The starting design was a 124-residue nanobody directed at the sulfur carrier subunit of a bacterial molybdopterin synthase.

Target sequence: MKIKVKYFLNFKKISGHSKEELFFKNEEVNVQDVFKVLNNKYQIEYKKVVSTGIVMVNNRSINQLKKENTILKDGDELIILPMISGG

Starting binder: QVKLEESGGGSVQTGGSLRLTCAASGRNIIILYMGWFRQAPGKEREFVSGILWSDGRTGYADSVKGRFTISRDNAKNTVDLQMNSLKPEDTAIYYCAAIARYEDDPRGYTYMYWGQGTQVTVSS

Modelled complex:
Amino acid sequence: MKIKVKYFLNFKKISGHSKEELFFKNEEVNVQDVFKVLNNKYQIEYKKVVSTGIVMVNNRSINQLKKENTILKDGDELIILPMISGG
Amino acid sequence: QVKLEESGGGSVQTGGSLRLTCAASGRNIIILYMGWFRQAPGKEREFVSGILWSDGRTGYADSVKGRFTISRDNAKNTVDLQMNSLKPEDTAIYYCAAIARYEDDPRGYTYMYWGQGTQVTVSS
């Protein structure tokens, strides 16, 4: 399963990429599984991102889906933005 | 191509108010997010406020919370920033930003766009 990740602003600086493709062998992949990889590679933690920014799957916020438990499909795009303060 | 146009900038005294507007234009665009950033001389561009298009959730930098209000018009693809109780430290160039995709893009990629900026000056 291939998941595309798009990085903006400080996340682009942290990862060193504007976009990246992640590959998973699992039959079922959710947003949390993707963030386990992002945390391992770049120290981008799910809890911190959602408190200070936006996580989108394709054109929808994960808040309108199942948040960290949102199931992803092959070729889905996860977008990470540090645009909204949690405070 | 997506274009962002800011308006409403200017000069005011401490305690004054300004309202910024940003309009996004382009054929077959789907807006995901719009927001405001600012850059003071010698500083990095910083987040001010943003609004998510899907559910209207808003966010604010701590330095402006309670003083600034962001709102949107989905039909016009515009976002407004009402800035009240302005302080000299709010002096900056204010940039509109948008995250959007083209409805007909075969790859479905999203892109970030920036406006050219509008100057806000708050005098003592």

The structures and binding outcomes described here were all predicted by computer, and none was measured. Residues are numbered sequentially along each chain, without an antibody numbering scheme.

The binder's CDR3 lay along the target's first strand, making backbone hydrogen bonds to the target's Lys4 and Lys6, with nonpolar contacts extending to Phe8, Leu9, Ile79 and Leu81. CDR1 and CDR2 covered the target's surface around Met56, Asn59 and Gln64. The binder's framework residues Phe37 and Trp114 met the target's Leu9, and its Phe47 met the target's Met83 and Ile84. Each mutant was compared with the parent, meaning the best design up to that point.

## Thr110→Ser

Where Thr110→Ser was made in CDR3, predicted affinity climbed. Threonine had rested against the target's Ile79, its backbone hydrogen-bonded to Lys6. Serine gave up Ile79 but added side-chain and backbone hydrogen bonds to the target's Glu77, and the binder's Tyr109 gained contact with Lys6. Shedding the methyl group probably let the hydroxyl settle beside the carboxylate. This mutant became the parent.

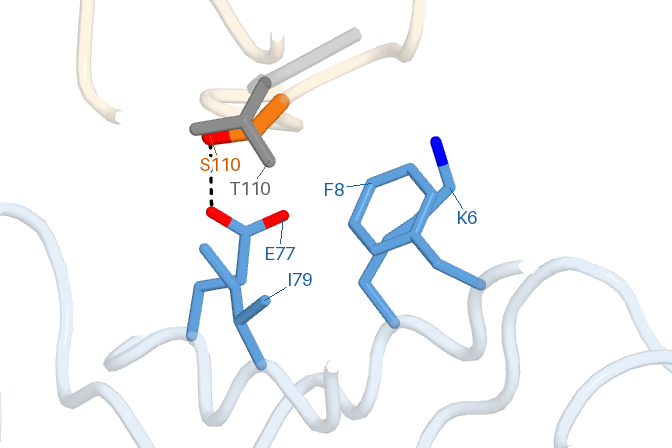
Thr110→Ser, with the old side chain in gray, the new one in orange and the target's Lys6, Phe8, Glu77 and Ile79 in blue. The close-ups each come from a single predicted structure, whose polar contacts are dashed; the text counts only contacts that most of the models share.

## Leu32→Val

With Leu32→Val in CDR1, computed affinity was lower than the parent's. Leucine had lain against the target's Met56 and Asn59, whereas valine made no lasting contact, presumably being too short to reach. The binder's Trp114 also lost touch with the target's Leu9. Leucine was kept.

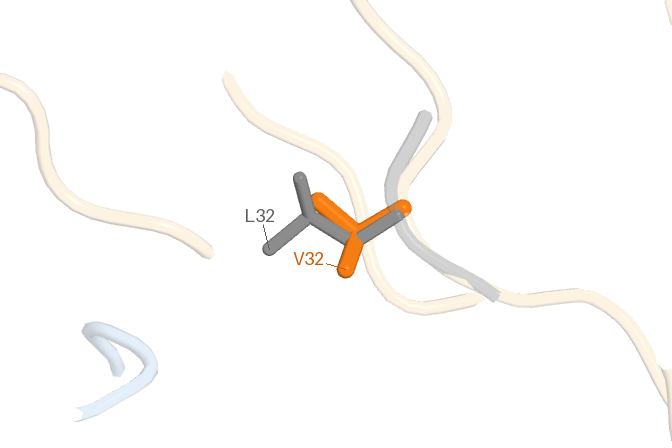
Leu32→Val, with the old binder laid onto the new pose and no target residue near enough to draw.

## Tyr109→Glu

The binder with Tyr109→Glu roughly matched the parent in predicted binding. This CDR3 tyrosine had leaned on the target's Lys4, Lys6 and Lys19, and glutamate formed salt bridges with the latter two. Contact with the target's Ile84 passed from the binder's Tyr33 to its Phe47. Charge pairing apparently made up for the lost ring and no more, so tyrosine stayed.

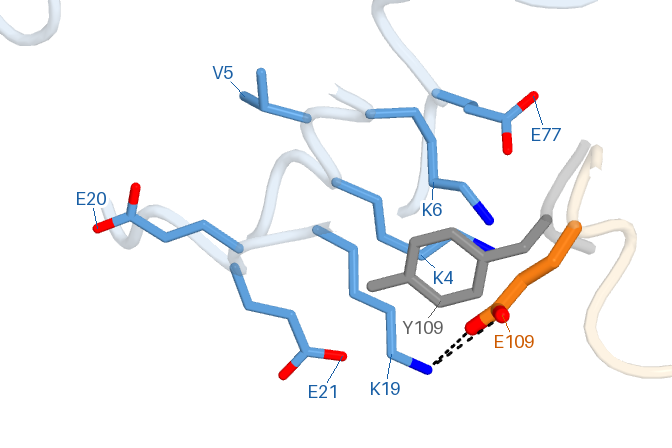
Tyr109→Glu beside the target's Lys4, Lys6 and Lys19.

## Tyr111→Glu

Carrying Tyr111→Glu in CDR3, the nanobody was predicted to be a stronger binder than the parent. Tyrosine had simply rested on the target's Lys6, while glutamate made a salt bridge with it. A polar partner for the lysine's charged tip seemed worth more here than a ring alongside it. The edit was carried forward.

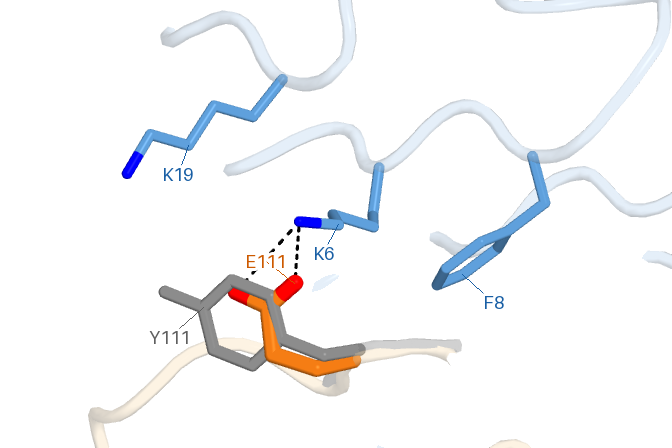
Tyr111→Glu with the target's Lys6, Phe8 and Lys19.

## Glu111→Thr

Under Glu111→Thr, modelled binding was worse. The salt bridge to the target's Lys6 disappeared, and threonine only grazed Lys6 and Phe8. Its short, branched side chain probably could not bring a polar group to the lysine. The parent kept glutamate.

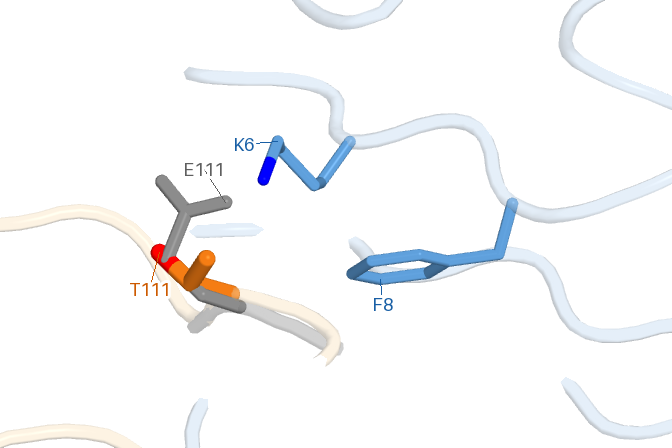
Glu111→Thr near the target's Lys6 and Phe8.

## Gly59→Thr/Ile99→Met

Gly59→Thr/Ile99→Met appeared to impair predicted binding severely, and the mutant could not be placed reliably on the target. In the parent, Gly59 of CDR2 had no regular contact, while Ile99 of CDR3 sat against the target's Phe8 and Leu81. Disturbing that hydrophobic fit or restricting the backbone at the glycine could have been responsible, but the two were not separated. Both edits were dropped.

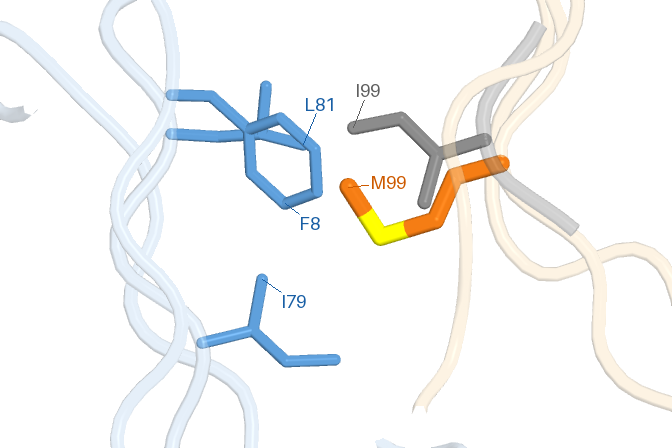
Ile99→Met with the target's Phe8, Ile79 and Leu81.

## Asn28→Thr

Where Asn28→Thr was made in CDR1, predicted affinity was essentially preserved. Neither side chain engaged the target consistently, which probably explains the indifference. The parent was unchanged.

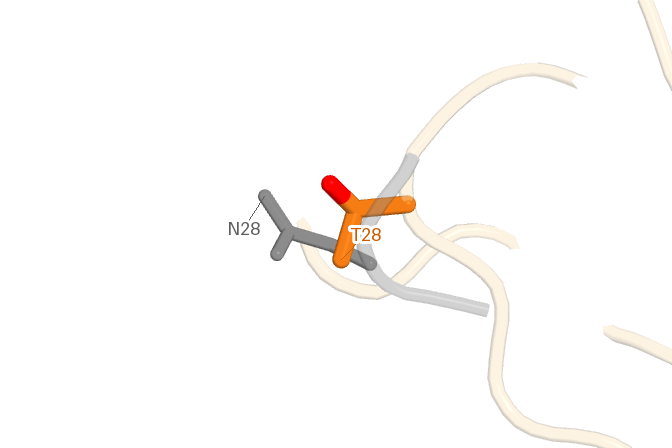
Asn28→Thr, with no target residue close enough to be shown.

## Tyr109→Arg/Glu111→Tyr

With Tyr109→Arg/Glu111→Tyr in CDR3, computed affinity fell far below the parent's. Arginine abandoned the tyrosine's contacts with the target's Lys4, Lys6 and Lys19 and only brushed Glu77. The restored Tyr111 skimmed the target's Lys6 and Phe8, with no salt bridge. Together the edits removed a negative charge and added a positive one beside a lysine cluster, a plausible cause, though this mutant could not apportion the loss. Neither was kept.

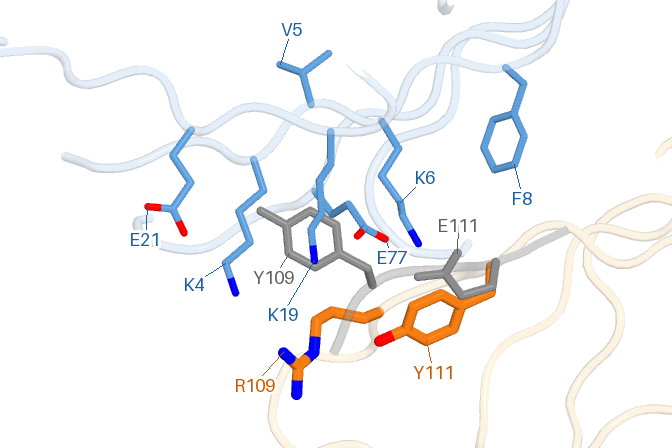
Tyr109→Arg/Glu111→Tyr among the target's Lys4, Lys6, Phe8, Lys19 and Glu77.

## Ser110→Tyr

The binder with Ser110→Tyr underperformed the parent in predicted binding. Serine's hydrogen bonds to the target's Glu77 gave way to ring contacts with Asn59 and Ile79, and the pose shifted. The binder's Leu32, Tyr33 and Leu52 lost the target's Asn59, Leu81 and Met56, respectively, although its Glu44 gained a salt bridge to the target's Lys13. The ring was probably too bulky for the original arrangement. Serine stayed.

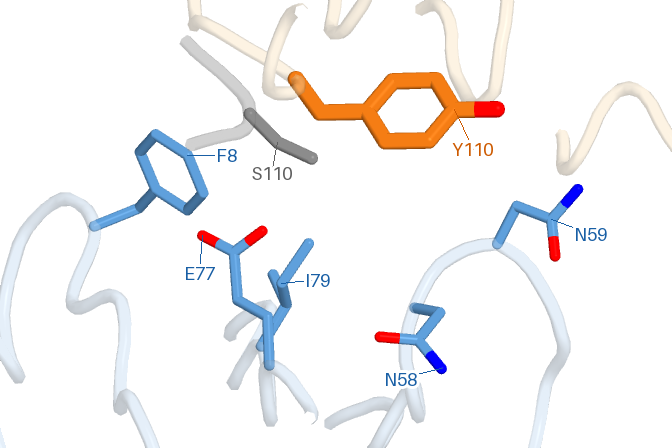
Ser110→Tyr with the target's Asn59, Glu77 and Ile79.

## Leu32→Met

Carrying Leu32→Met, the nanobody was expected to bind about as well as the parent. Methionine retained the CDR1 contacts with the target's Met56 and Asn59 and also reached Ile79. Taken with the valine mutant, this suggested that the position needed enough length to meet the surface, with little reward for more. Leucine remained.

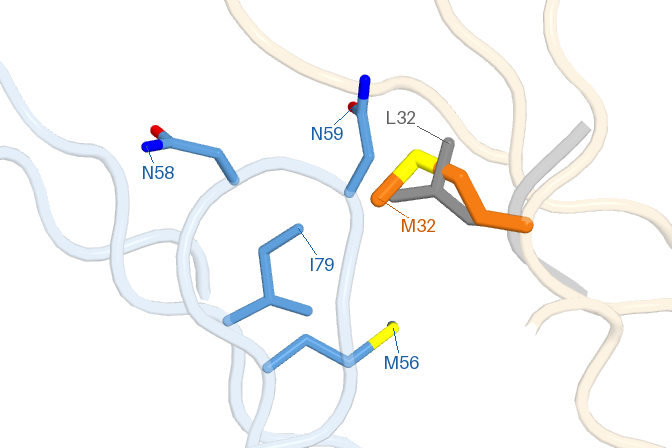
Leu32→Met against the target's Met56, Asn59 and Ile79.

## Tyr33→Met

Under Tyr33→Met in CDR1, modelled binding was about the same. In this parent the tyrosine touched the target's Leu81, whereas methionine lay against Met83 and Ile84. One hydrophobic contact seemed to substitute for another, and the edit was not adopted.

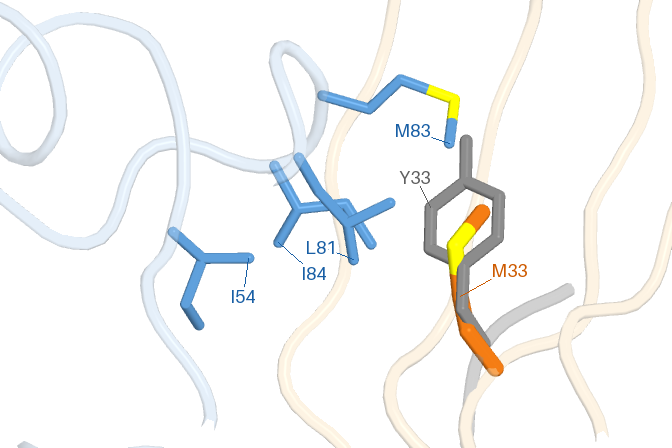
Tyr33→Met near the target's Leu81, Met83 and Ile84.

## Glu111→Asn

Glu111→Asn appeared to have little effect on predicted binding. The salt bridge to the target's Lys6 became a hydrogen bond to the same residue. Since asparagine held level where threonine had not, a direct polar interaction with the lysine seemed to matter more than a formal charge. The parent retained glutamate.

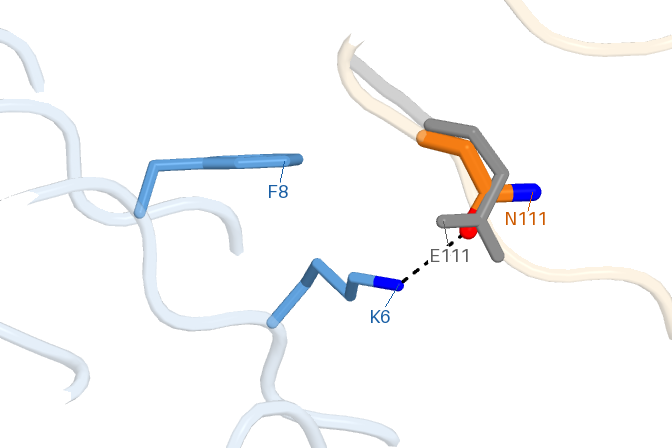
Glu111→Asn beside the target's Lys6 and Phe8.

## Tyr109→Phe/Ser110→Asn

Where Tyr109→Phe/Ser110→Asn was made in CDR3, predicted affinity dropped steeply. Of the target's three lysines there, phenylalanine kept only Lys4. Asparagine lost serine's hydrogen bonds to the target's Glu77, making a backbone bond to Lys6 instead. The binder's Arg101 gained a hydrogen bond to the target's Asn59, while its Ser54 lost a backbone bond to the target's Gln64. Either missing hydroxyl might have mattered, and both edits were discarded.

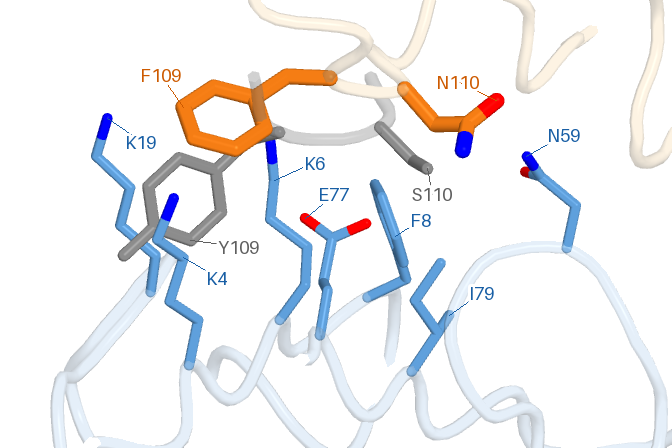
Tyr109→Phe/Ser110→Asn with the target's Lys4, Lys6, Lys19 and Glu77.

## Gly50→Glu

With Gly50→Glu in CDR2, computed affinity was greatly lowered. Glycine had made no persistent contact, whereas glutamate pressed against the target's Met83 and Ile84 and hydrogen-bonded to Ile84 and Ser85. The binder's Arg57 and Ser110 also gained contacts with the target's Gly53 and Phe8, respectively, while its Asp55 lost the target's Gln64. These mostly added contacts did not explain the result. One possibility was the cost of burying a carboxylate beside hydrophobic side chains. Glycine stayed.

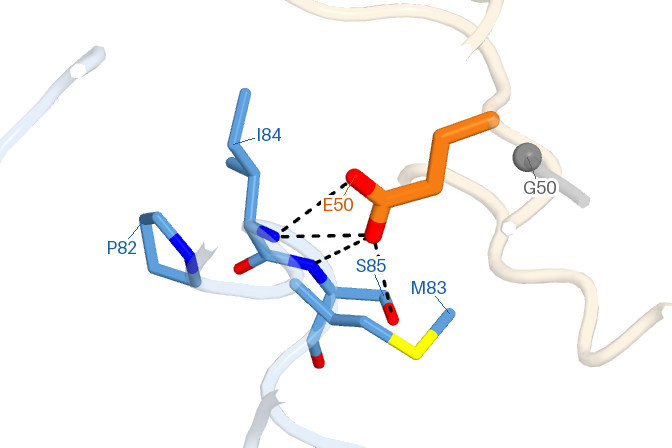
Gly50→Glu against the target's Met83, Ile84 and Ser85.

## Tyr33→Phe

The binder with Tyr33→Phe was predicted to outbind the parent. The CDR1 ring moved its contact from the target's Leu81 to Met83 and Ile84. Methionine had reached the same residues without a gain, so the contacts alone did not account for the difference. A rigid ring without a hydroxyl may have fitted this nonpolar patch best. This mutant became the parent.

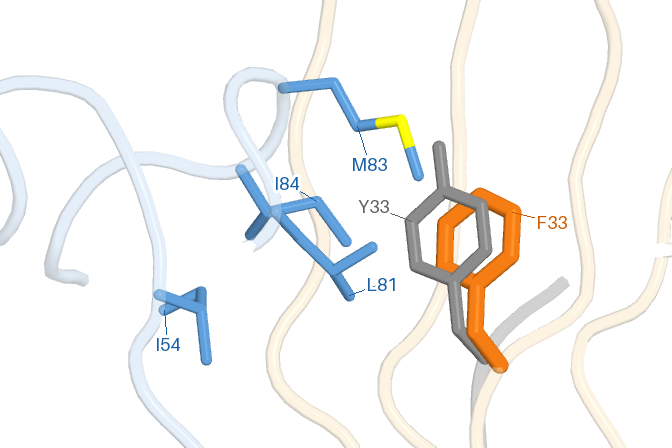
Tyr33→Phe with the target's Leu81, Met83 and Ile84.

## Ser54→Leu/Asp55→Ser

Carrying Ser54→Leu/Asp55→Ser in CDR2, the nanobody was a stronger predicted binder than the parent. Ser54 had hydrogen-bonded to the target's Gln64, and Asp55 had rested against it. Leucine instead lay along the target's Arg60, presumably using the arginine's nonpolar stem, and the new serine scarcely reached Gln64. The binder's Leu52 also gained the target's Gly87. The Gln64 hydrogen bonds thus seemed replaceable, though neither edit could be credited alone. Both were carried forward.

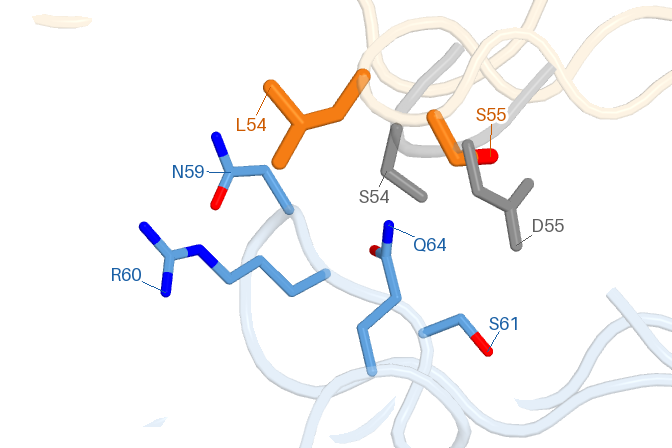
Ser54→Leu/Asp55→Ser near the target's Arg60 and Gln64.

## Tyr109→Arg

Under Tyr109→Arg, modelled binding was far worse, and no dependable pose emerged. The parent's tyrosine had lain against the target's Lys4, Lys6 and Lys19. Because glutamate had been tolerated without the ring, repulsion between arginine and these lysines was the likeliest cause. It may also have contributed in the earlier Tyr109→Arg/Glu111→Tyr mutant. Tyrosine was retained.

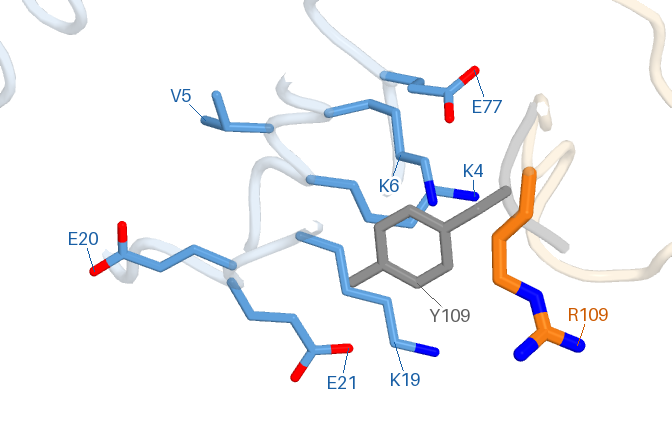
Tyr109→Arg, laid onto the earlier design's pose, beside the target's Lys4, Lys6 and Lys19.

## The resulting design and what the target wants

The best design carried Tyr33→Phe/Ser54→Leu/Asp55→Ser/Thr110→Ser/Tyr111→Glu. It was predicted to bind far better than the starting design, with a confidently modelled interface.

Final binder: QVKLEESGGGSVQTGGSLRLTCAASGRNIIILFMGWFRQAPGKEREFVSGILWLSGRTGYADSVKGRFTISRDNAKNTVDLQMNSLKPEDTAIYYCAAIARYEDDPRGYSEMYWGQGTQVTVSS

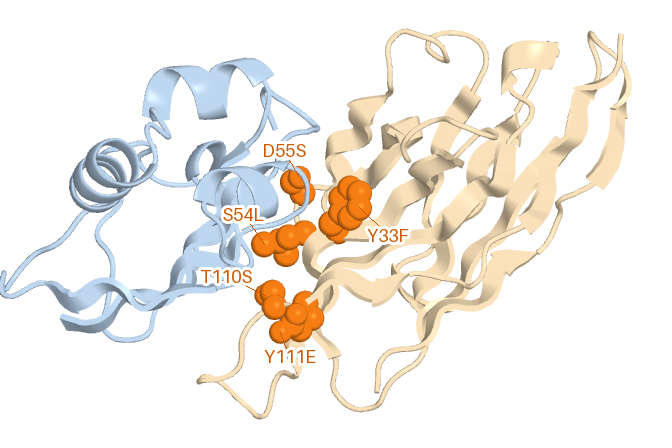
The whole final complex, with the target in pale blue, the binder in pale orange and the side chains that differ from the start as orange spheres.

Along the target's lysine-rich edge, the predictions favored a CDR3 with tyrosine or glutamate at 109, facing the lysine cluster, and a small serine at 110, hydrogen-bonded to the target's Glu77. Position 111 did best with glutamate or asparagine, each able to engage the target's Lys6 directly.

Elsewhere they favored nonpolar side chains: leucine or methionine at binder position 32 for the target's Met56 and Asn59, and phenylalanine at 33 for its Met83 and Ile84. Leucine at 54, against the target's Arg60, was favored together with serine at 55. The binder's Phe37, Phe47, Leu52, Ile99, Met112 and Trp114 completed the hydrophobic contact, chiefly with the target's Phe8, Leu9, Ile54, Leu81, Met83 and Ile84, though none was varied alone.

The predictions argued against arginine at binder position 109, a bulky ring at 110, short branched residues at 32 or 111, and glutamate in place of Gly50, even where an edit brought new contacts.